Sequential substitutions in a minibinder against a Roadblock/LAMTOR2 domain-containing protein

The target is a Roadblock/LAMTOR2 domain-containing protein from unclassified Euryarchaeota, and the sequence used may be one domain of it.

Target sequence: MITCREPLNKRGPDGTCWMPTAVGELNRILRDFNAKYRASLSAVVSRSGVPIAWALPADARVDNLATLSATILGASEVIYSGLNQDPPKRVIVEAEKGTLIATGVGPKSFLVAMVTGKLDTVTSGLEAAANSIRHVLQGQG

Starting minibinder sequence: NLSDEEVAEISNEILKFFKEAIEDADQNDDDDDDEKMVDQMFKAYLKKLKKLGPYNKKLAEEIMKLLKKEYAEFKERRKIKKEKRKQ

Modelled complex:
């Protein structure tokens, strides 16, 4: 009784579907992003370093990713704030075998992904995923 | 340094997201990937709460107790469902 695709007898008393939780929707967005852009990992993380949702290999250490990516993004934001500039659009860390990209998805959360491929294509895909994530997080209110 | 309000916000956030993940997993009771995610989330959240202990030990321990209770109940529900599938 958890999706809008269910028959009418599985809907809530007000006629709406039993809604998936925000975590469930975020996990779907991340899995789809990984599949489309060949990302080895992706996660939505609170700016305090609490992992909210992720699509990682089963043995991955999501706690390390969440804490360290929050530190990288937070430090970058502090730099721009100290220069009286708008926050950075994204942080990009290039390495030979993958690129880490982090971008805010609201005042309390951010999206981080490890990707391969052309940066322009991946960045556009990441922005699309970030917009979907912002919509889910705003819908929680 | 984290204020008491910041520790409370993080701790409540942890409990909220954990309960949401459990709710999703309970609705998909034959999907082992959802259970593995709850397992990973529990480990990550417990570790994060332990790091909050120096700032507010009482709250961190209270939320850890709640997290452990929710997790234990989840694992018991999963165990019962798995045994019914074998019948």
């Amino acid at each position: 009784m958890i999706t809008c695709r269910e028959p009418l007898n599985k809907r809530g008393p007000d006629g709406t579907c039993w809604m998936p939780t925000a975590v469930g929707e975020l996990n779907r967005i991340l899995r789809d992003f990984n599949a489309k852009y060949r990302a080895s990992l992706s996660a939505v993380v609170s700016r305090s370093g609490v992992p909210i949702a992720w699509a990682l290999p089963a043995d991955a250490r999501v706690d390390n990713l969440a804490t360290l990516s929050a530190t990288i993004l937070g430090a970058s934001e502090v730099i721009y704030s100290g220069l009286n500039q708008d926050p950075p659009k994204r942080v990009i860390v290039e390495a030979e075998k993958g690129t880490l990209i982090a971008t805010g998805v609201g005042p309390k959360s951010f999206l981080v992904a490890m990707v391969t491929g052309k940066l322009d294509t991946v960045t556009s895909g990441l922005e699309a995923a970030a917009n979907s994530i912002r919509h889910v997080l705003q819908g929680q209110g | 340094n984290l204020s008491d309000e910041e520790v409370a916000e993080i701790s409540n956030e942890i409990l909220k997201f954990f309960k949401e993940a459990i709710e999703d997993a309970d609705q998909n009771d034959d999907d082992d990937d959802d259970e593995k995610m709850v397992d990973q989330m529990f480990k990550a959240y417990l570790k994060k709460l332990k790091k909050l202990g120096p700032y507010n030990k009482k709250l961190a321990e209270e939320i850890m107790k709640l997290l452990k209770k929710e997790y234990a109940e989840f694992k018991e529900r999963r165990k019962i469902k798995k045994e019914k599938r074998k019948q």

Structures and binding effects alike are computed here; none has been measured.

The first mutant carries two substitutions in the binder's second helix, methionine 41 to histidine and lysine 47 to arginine. Together they are expected to enhance affinity greatly over the starting design, and both are carried forward. Met41 lies against the target's Trp54; His41 keeps that contact and adds a hydrogen bond from its side chain to the backbone of the target's Ile52. Lys47 forms a salt bridge with the target's Asp63. Arg47 retains it and also lies against Asp63 and Arg61, although Arg61 carries the same charge. The added polar contact at 41 and the broader contact at 47 may both help, but the pair was made together and the gain cannot be divided between them.

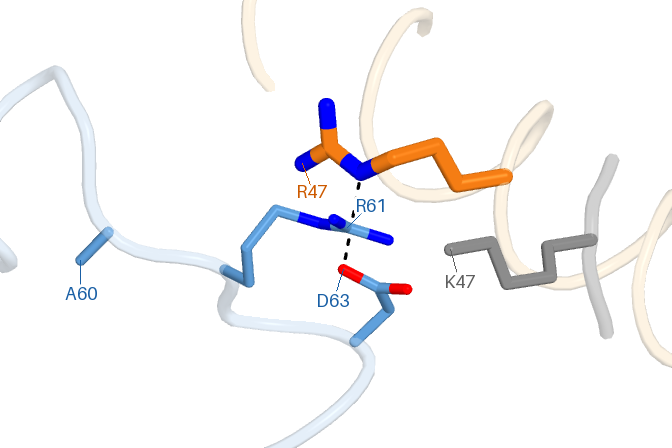
Close-up of lysine 47 to arginine, with the old side chain in gray, the new one in orange and the target's Ala60, Arg61 and Asp63 in blue. In every panel, a dashed line is a polar contact in that particular model; only those that persist from model to model count as bonds in the text.

The second mutant has a single substitution in the binder's first helix, alanine 21 to proline. It ranks far lower than the best design so far, which stays unchanged. Ala21 only grazes the target's Val23, so little direct contact is at stake. With Pro21 the model no longer settles on a reliable arrangement of the two proteins, and contacts cannot be compared. The likely cause is the helix itself, since proline fits poorly within one.

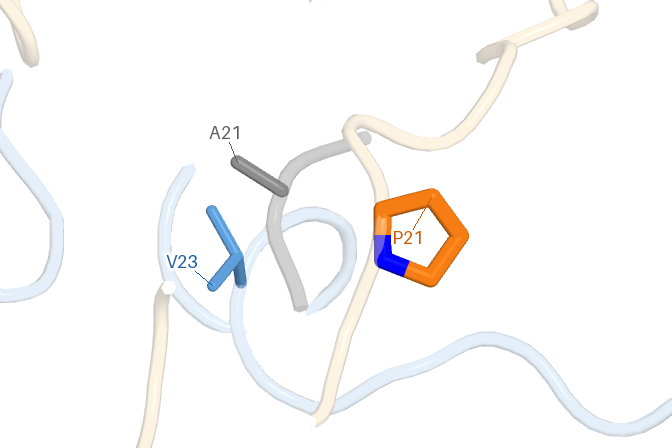
Close-up of alanine 21 to proline, with the mutant laid onto the earlier design's pose and the target's Val23 shown.

Next comes glutamate 13 to proline, also in the first helix. This mutant is predicted to bind less well than the best design so far and is not kept. Glu13 hydrogen-bonds to the target's Ser46 and rests against its Val50, whereas Pro13 holds no lasting contact with the target. Nearby, Phe17 and Glu20 pick up contacts around the target's Val23, but His41 loses its hydrogen bond to Ile52. Losing the polar contact with Ser46 probably contributes, alongside proline's poor fit in a helix.

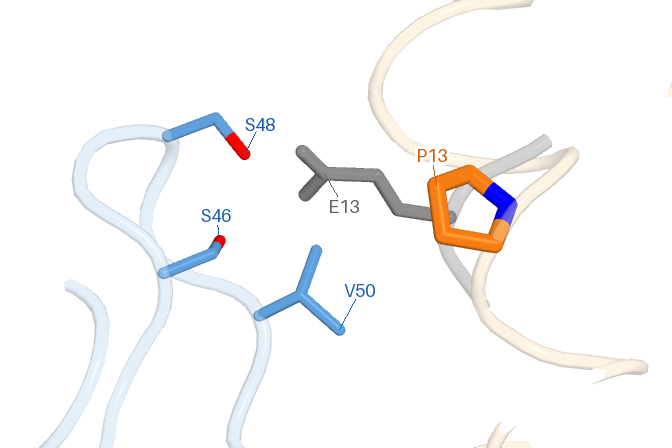
Close-up of glutamate 13 to proline, with the target's Ser46, Ser48 and Val50.

Another mutant combines phenylalanine 17 to tyrosine, in the first helix, with lysine 81 to alanine, in the third. Its predicted affinity is about the same as that of the best design so far, which remains in place. Phe17 sits against the target's Val50 and Ile52; Tyr17 keeps the Ile52 contact but not the one with Val50. Position 81 has no lasting contact with the target before or after. The similar size and aromatic ring of tyrosine may explain why so little changes.

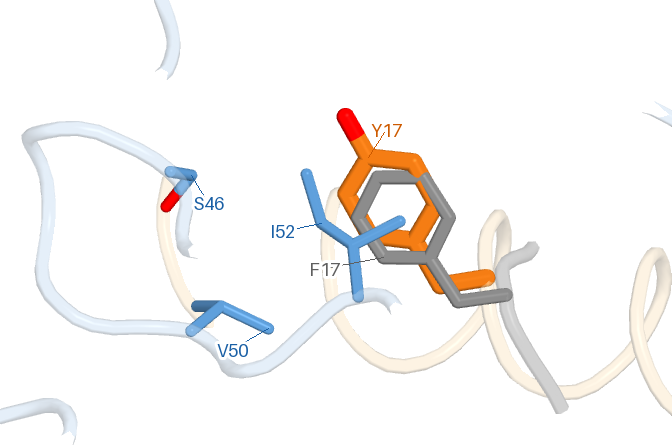
Close-up of phenylalanine 17 to tyrosine, with the target's Ser46, Val50 and Ile52.

In the second helix, tyrosine 45 to tryptophan is tried alone. This substitution is expected to reduce affinity severely, and Tyr45 stays. Tyr45 lies against the target's Pro51 and hydrogen-bonds to that residue's backbone. Trp45 preserves both contacts and even reaches the target's Ile52 and Trp54, so its own contacts do not account for the drop. Elsewhere, however, Glu13 loses its hydrogen bond to Ser46 and His41 loses its bond to the backbone of Ile52. The bulkier side chain may be disturbing its surroundings.

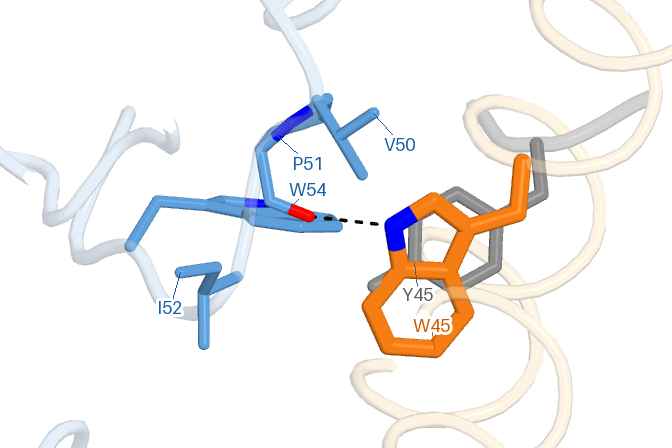
Close-up of tyrosine 45 to tryptophan, with the target's Val50, Pro51, Ile52 and Trp54.

Phenylalanine 17 to tyrosine returns in a mutant that also has lysine 51 to threonine, in the second helix. The pair ranks level with the best design so far, and neither substitution is adopted. Tyr17 now touches the target's Val23 and Ile52. Lys51 forms a salt bridge with the target's Asp63 and a hydrogen bond to its Asn64, while also lying near the like-charged Arg61; Thr51 makes no lasting contact. Being close to Arg61 may offset some of what the salt bridge offers, though a combined mutant cannot settle the point.

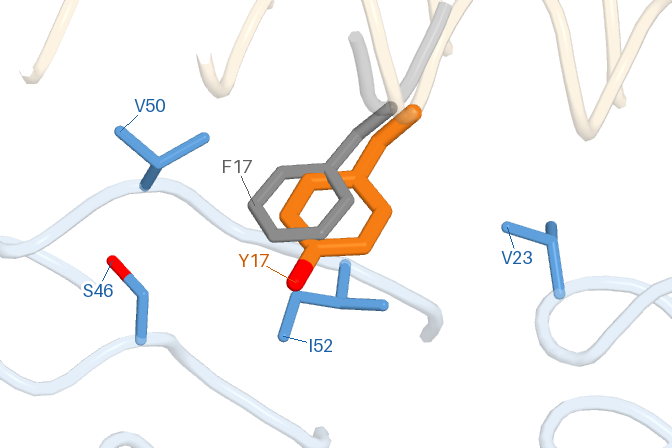
Close-up of phenylalanine 17 to tyrosine in the mutant that also changes lysine 51, with the target's Val23, Ser46, Val50 and Ile52.

Position 13 is then changed from glutamate to lysine, with nothing else altered. The mutant ranks far lower than the best design so far, so Glu13 is retained. The hydrogen bond to the target's Ser46 and the contact with its Val50 both disappear, and Lys13 instead hydrogen-bonds to the target's Ser48. Glu20 and Met37 gain contacts with the target's Thr21 and Asn27, which evidently do not compensate in the prediction. Reversing the charge seems to suit this spot badly, even with a replacement hydrogen bond.

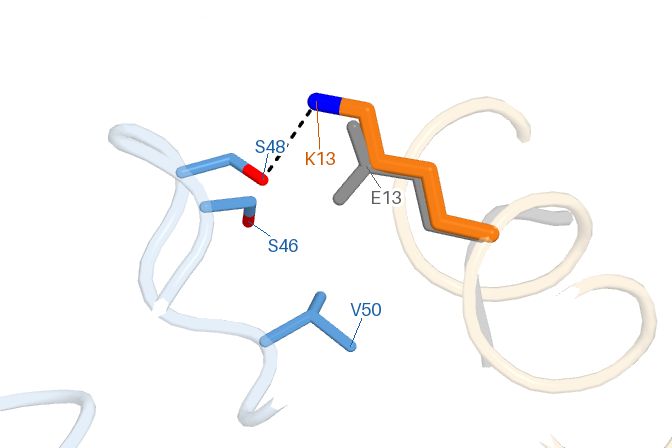
Close-up of glutamate 13 to lysine, with the target's Ser46, Ser48 and Val50.

The following mutant joins tyrosine 45 to asparagine with arginine 47 to asparagine, both in the second helix. It is expected to reduce affinity, and the best design so far stands. Asn45 merely brushes the target's Val50, giving up Tyr45's contact with Pro51 and its hydrogen bond to the backbone there. Asn47 hydrogen-bonds to the target's Asp63 but no longer has the charge for a salt bridge. The loss of the aromatic ring at 45 is a plausible cause, but the two effects are not separated.

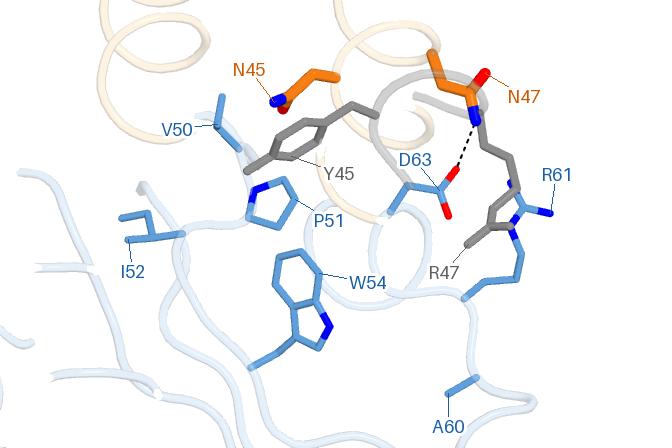
Close-up of arginine 47 to asparagine and tyrosine 45 to asparagine, with the target's Val50, Pro51, Ile52, Trp54, Ala60, Arg61 and Asp63.

Arginine 47 to valine is tested together with glutamine 40 to lysine, again in the second helix. Predicted affinity hardly moves, and the best design so far is left as it was. Gln40 makes only slight contact with the target's Trp54, while Lys40 lies more firmly against it. Val47 drops every lasting contact that Arg47 has with the target's Arg61 and Asp63. The new contact at 40 might offset that loss, or Arg47 might matter less than its salt bridge suggests; this mutant cannot tell the two apart.

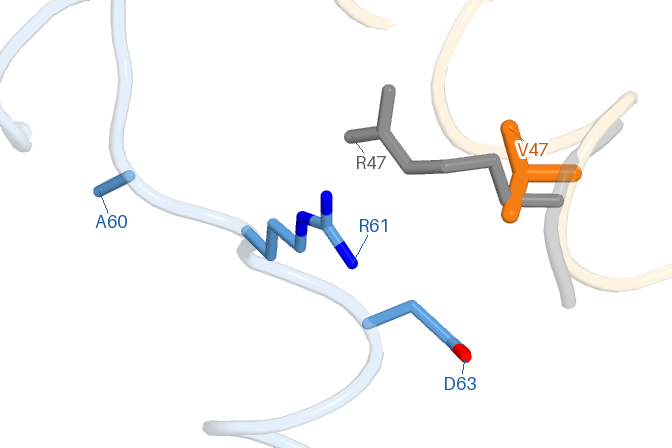
Close-up of arginine 47 to valine, with the target's Ala60, Arg61 and Asp63.

Lysine 48 to methionine, in the second helix, is the sole substitution in the next mutant. It ranks higher than the best design so far and takes its place, so Met48 is carried forward. Lys48 hydrogen-bonds to the backbone of the target's Gly49 and to Thr67, and touches Val50. Met48 gives up both hydrogen bonds and lies against the target's Val50, Pro51 and Asp63. An uncharged, nonpolar side chain probably suits Val50 and Pro51 better than lysine does. Contacts also shift in the first helix, where Glu20 now hydrogen-bonds to the target's Thr21.

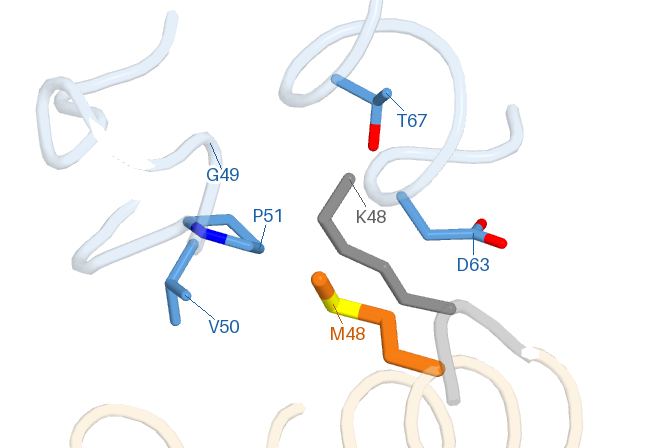
Close-up of lysine 48 to methionine, with the target's Gly49, Val50, Pro51, Asp63 and Thr67.

Two glutamates of the first helix are replaced together: glutamate 9 to methionine and glutamate 13 to threonine. The result is a predicted large loss of affinity, and both glutamates remain. Glu9 hydrogen-bonds to the target's Ser48, whereas Met9 simply rests against that residue. Glu13 hydrogen-bonds to Ser46; Thr13 touches Val50 instead. Replacing polar contacts with serines by nonpolar ones is a likely disadvantage, although the share due to each position is unknown.

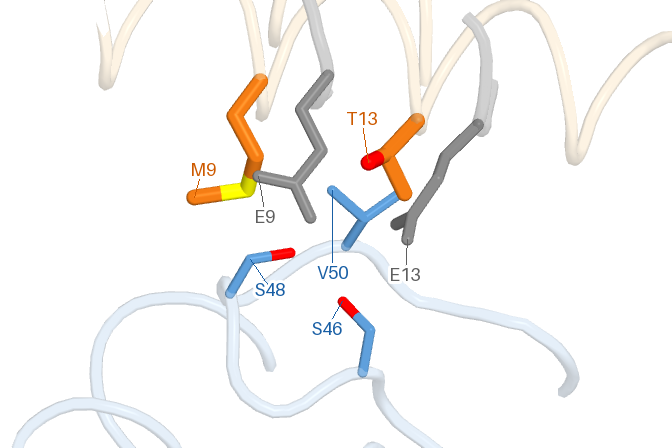
Close-up of glutamate 13 to threonine and glutamate 9 to methionine, with the target's Ser46, Ser48 and Val50.

Near the start of the second helix, methionine 37 to phenylalanine is made alone. The mutant ranks lower than the best design so far and is set aside. Met37 lies against the target's Val23, and Phe37 does the same while also reaching Asn27, so the position itself gains contact. Across the interface, Glu20, Glu23 and Asp24 lose contacts with the target's Thr21, Pro20 and Ala22, respectively. The rigid aromatic ring may fit less comfortably here, but the contacts do not clearly explain the decline.

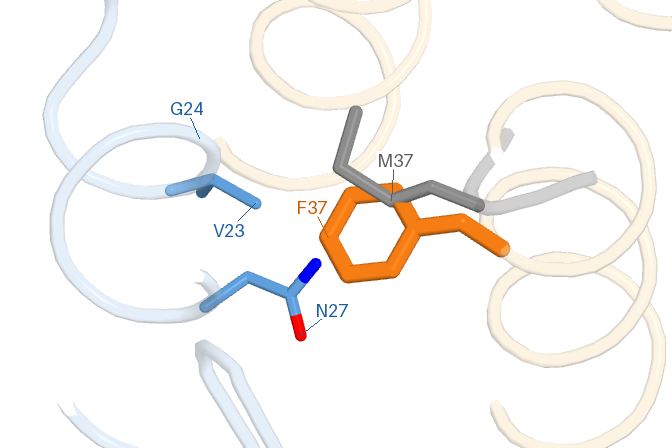
Close-up of methionine 37 to phenylalanine, with the target's Val23, Gly24 and Asn27.

A further mutant pairs aspartate 24 to histidine, in the first helix, with histidine 41 to valine, in the second. Together they are expected to weaken binding, and neither is kept. Asp24 touches the target's Ala22, and its side chain hydrogen-bonds to the backbone of Val23 and Gly24. His24 shifts to the target's Thr21, making a hydrogen bond there. Val41 still lies against Trp54 but loses the hydrogen bond to the backbone of Ile52. Fewer hydrogen bonds to the target's backbone may be to blame, with the burden of each substitution unresolved.

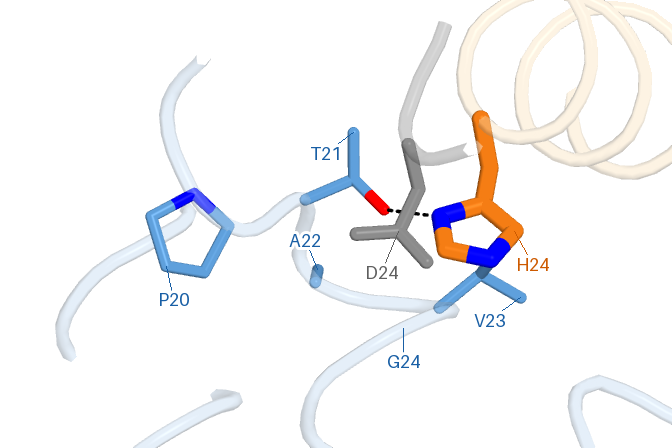
Close-up of aspartate 24 to histidine, with the target's Pro20, Thr21, Ala22, Val23 and Gly24.

Methionine 48 to arginine puts a positive charge back at position 48. This mutant is predicted to have lower affinity than the best design so far, and Met48 stays. The methionine's contacts with the target's Val50, Pro51 and Asp63 vanish, and Arg48 has only glancing contact with Ser48, Gly49 and Thr67. As with the original lysine, a charged side chain appears less suited than methionine to this partly nonpolar surface.

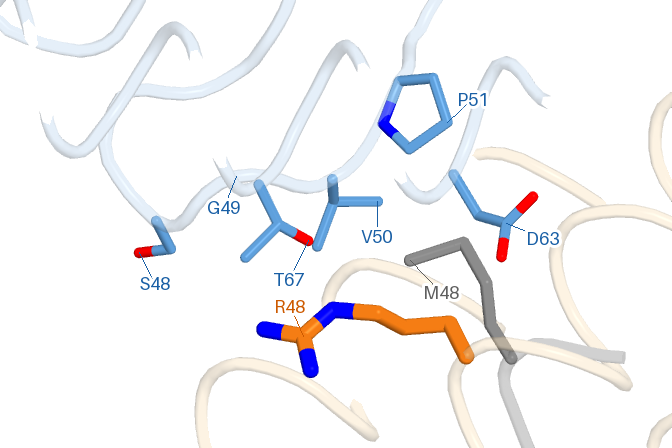
Close-up of methionine 48 to arginine, with the target's Ser48, Gly49, Val50, Pro51, Asp63 and Thr67.

The next mutant changes two aromatic residues, phenylalanine 17 to isoleucine and tyrosine 45 to phenylalanine. It ranks far lower, leaving the best design so far intact. Ile17 keeps Phe17's contacts with the target's Val50 and Ile52 but loses the one with Ser46. Phe45 still lies against Val50 and Pro51, yet it has no hydroxyl group and the hydrogen bond to the backbone of Pro51 is gone. That missing bond may matter, but the loss of the ring at 17 could matter as well.

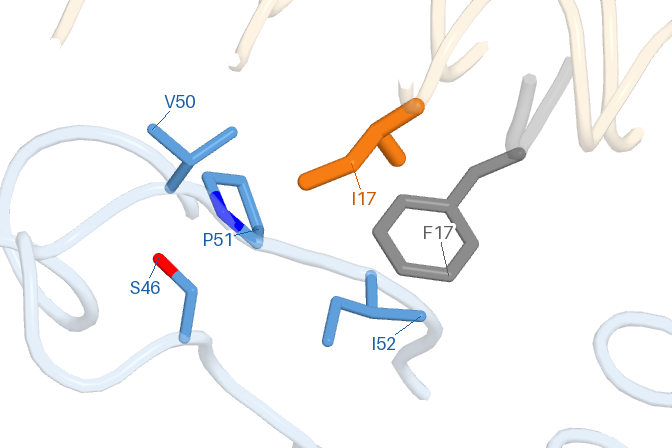
Close-up of phenylalanine 17 to isoleucine, with the target's Ser46, Val50, Pro51 and Ile52.

Glutamate 23 to aspartate, in the first helix, is combined with methionine 37 to isoleucine, in the second. Predicted affinity is essentially unchanged, and the best design so far is retained. Asp23 keeps the contact with the target's Pro20 that Glu23 makes. Ile37 leaves the target's Val23 and lies against Asn27 instead. Both replacements preserve the general character of the original side chain, acidic in one case and nonpolar in the other, which may be why they are tolerated.

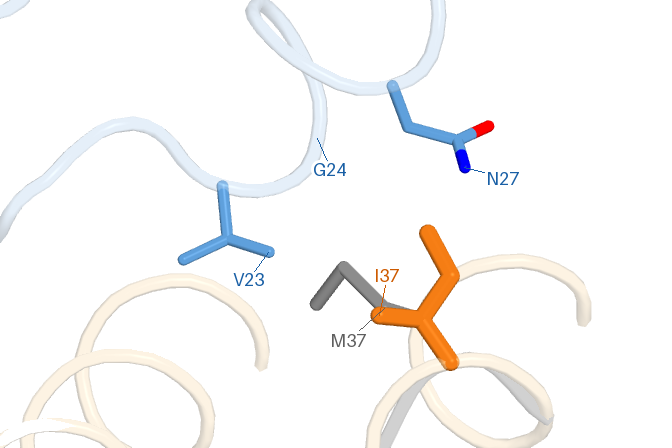
Close-up of methionine 37 to isoleucine, with the target's Val23, Gly24 and Asn27.

Methionine 37 to threonine follows as a single substitution. It ranks about equal to the best design so far and is not carried forward. Thr37 has only faint contact with the target's Val23 and Asn27, compared with methionine's fuller contact with Val23. The first helix also loses the same contacts with Thr21, Pro20 and Ala22 as in the phenylalanine mutant, though Asp24 gains a hydrogen bond to Thr21. Those losses therefore need not lower the ranking, and a smaller side chain at 37 seems acceptable.

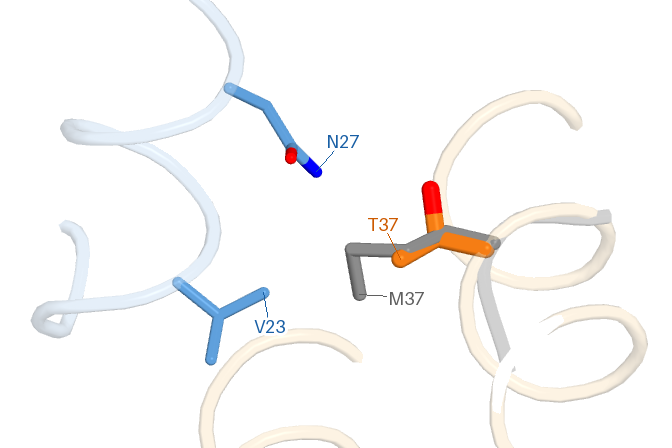
Close-up of methionine 37 to threonine, with the old binder laid onto the new pose and the target's Val23 and Asn27 shown.

At the far end of the first helix, glutamine 27 to alanine is tested alone. The model expects no real change in affinity, and Gln27 remains. Gln27 rests against the target's Pro20, while Ala27 makes no lasting contact. A polar side chain beside a proline probably contributes little here, so shortening it costs little.

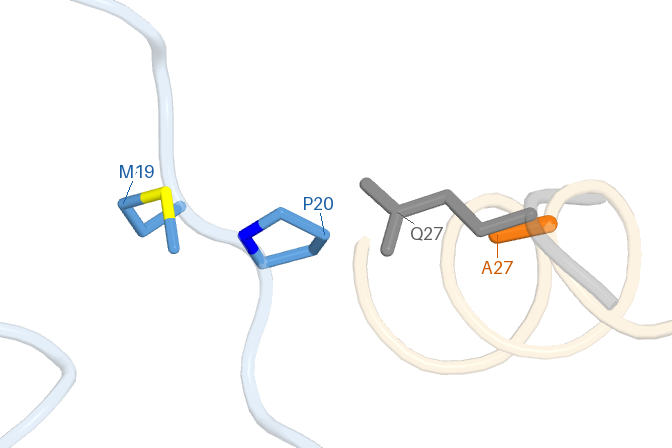
Close-up of glutamine 27 to alanine, with the target's Met19 and Pro20.

The last mutant combines glutamate 20 to methionine, in the first helix, with aspartate 34 to leucine, in the second. It ranks on a par with the best design so far, and neither substitution is taken up. Glu20 hydrogen-bonds to the target's Thr21; Met20 loses that bond and lies against Gln140. Asp34 has no lasting contact, and Leu34 makes only a slight one with Gly24. The new nonpolar contacts may balance the lost hydrogen bond, but the pair leaves the individual effects open.

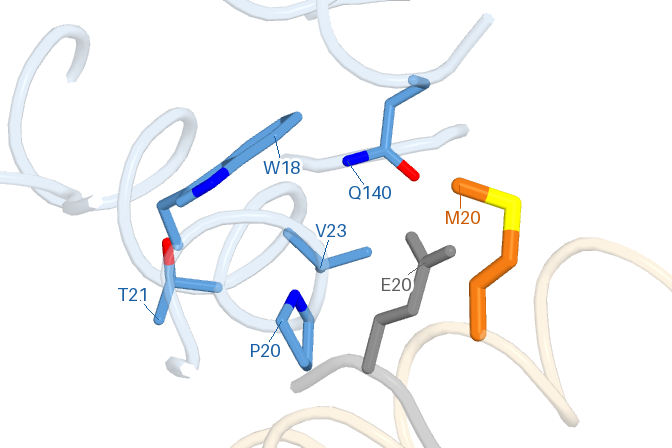
Close-up of glutamate 20 to methionine, with the target's Trp18, Pro20, Thr21, Val23 and Gln140.

The best design overall is therefore the starting minibinder with three substitutions: methionine 41 to histidine, lysine 47 to arginine and lysine 48 to methionine. It ranks far higher than the starting design, and its modelled interface is a confident one.

Final minibinder sequence: NLSDEEVAEISNEILKFFKEAIEDADQNDDDDDDEKMVDQHFKAYLRMLKKLGPYNKKLAEEIMKLLKKEYAEFKERRKIKKEKRKQ

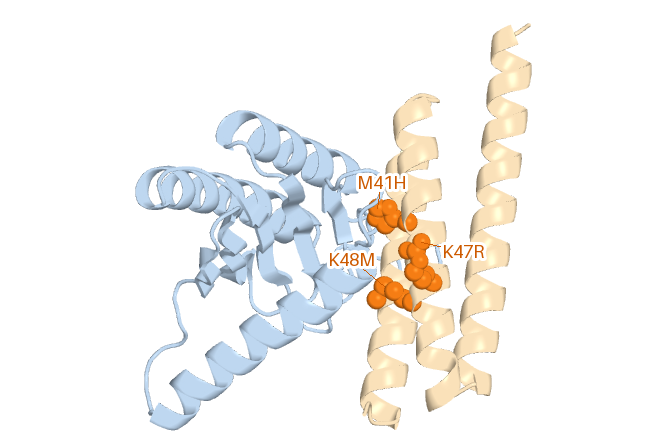
The whole final complex, with the target in pale blue, the binder in pale orange and the side chains that differ from the start shown as orange spheres.

Taken together, the predictions favor a binder that sets two helices against the target's stretch from Ser46 to Trp54, with further contacts around Pro20 to Gly24 and at Asp63. In the first helix, position 13 calls most clearly for glutamate, which hydrogen-bonds to Ser46: proline and lysine each rank lower alone, and threonine does so alongside a change at 9. Glutamate at 9 may help through Ser48, but it was never tested by itself. Position 17 accepts phenylalanine or tyrosine in the combinations tried, while isoleucine appears only in a poor double mutant.

In the second helix, tyrosine is the favored residue at 45, where it combines an aromatic ring against Pro51 with a hydrogen bond to the backbone. Tryptophan ranks far lower there on its own, and the asparagine and phenylalanine mutants also fall, each with a second change. Position 48 favors methionine beside Val50 and Pro51, over both lysine and arginine. Histidine at 41 and arginine at 47 arrive together with a large predicted gain. Histidine's bond to the backbone of Ile52 is worth keeping, since the double mutant that loses it ranks lower, but the need for arginine is less certain because valine is tolerated alongside lysine 40.

Other positions leave more freedom. Position 37 tolerates threonine alone and isoleucine in a pair, but not phenylalanine. Position 27 tolerates alanine, and changes at 20, 23 and 51 pass without a predicted loss in the pairs tested. Aspartate at 24 remains the safer choice, though its replacement was tested only together with the loss of His41. What the predictions advise against is proline within the first helix, a positive charge at 13 or 48, and extra bulk at 37 or 45, even where that bulk brings more contact with the target.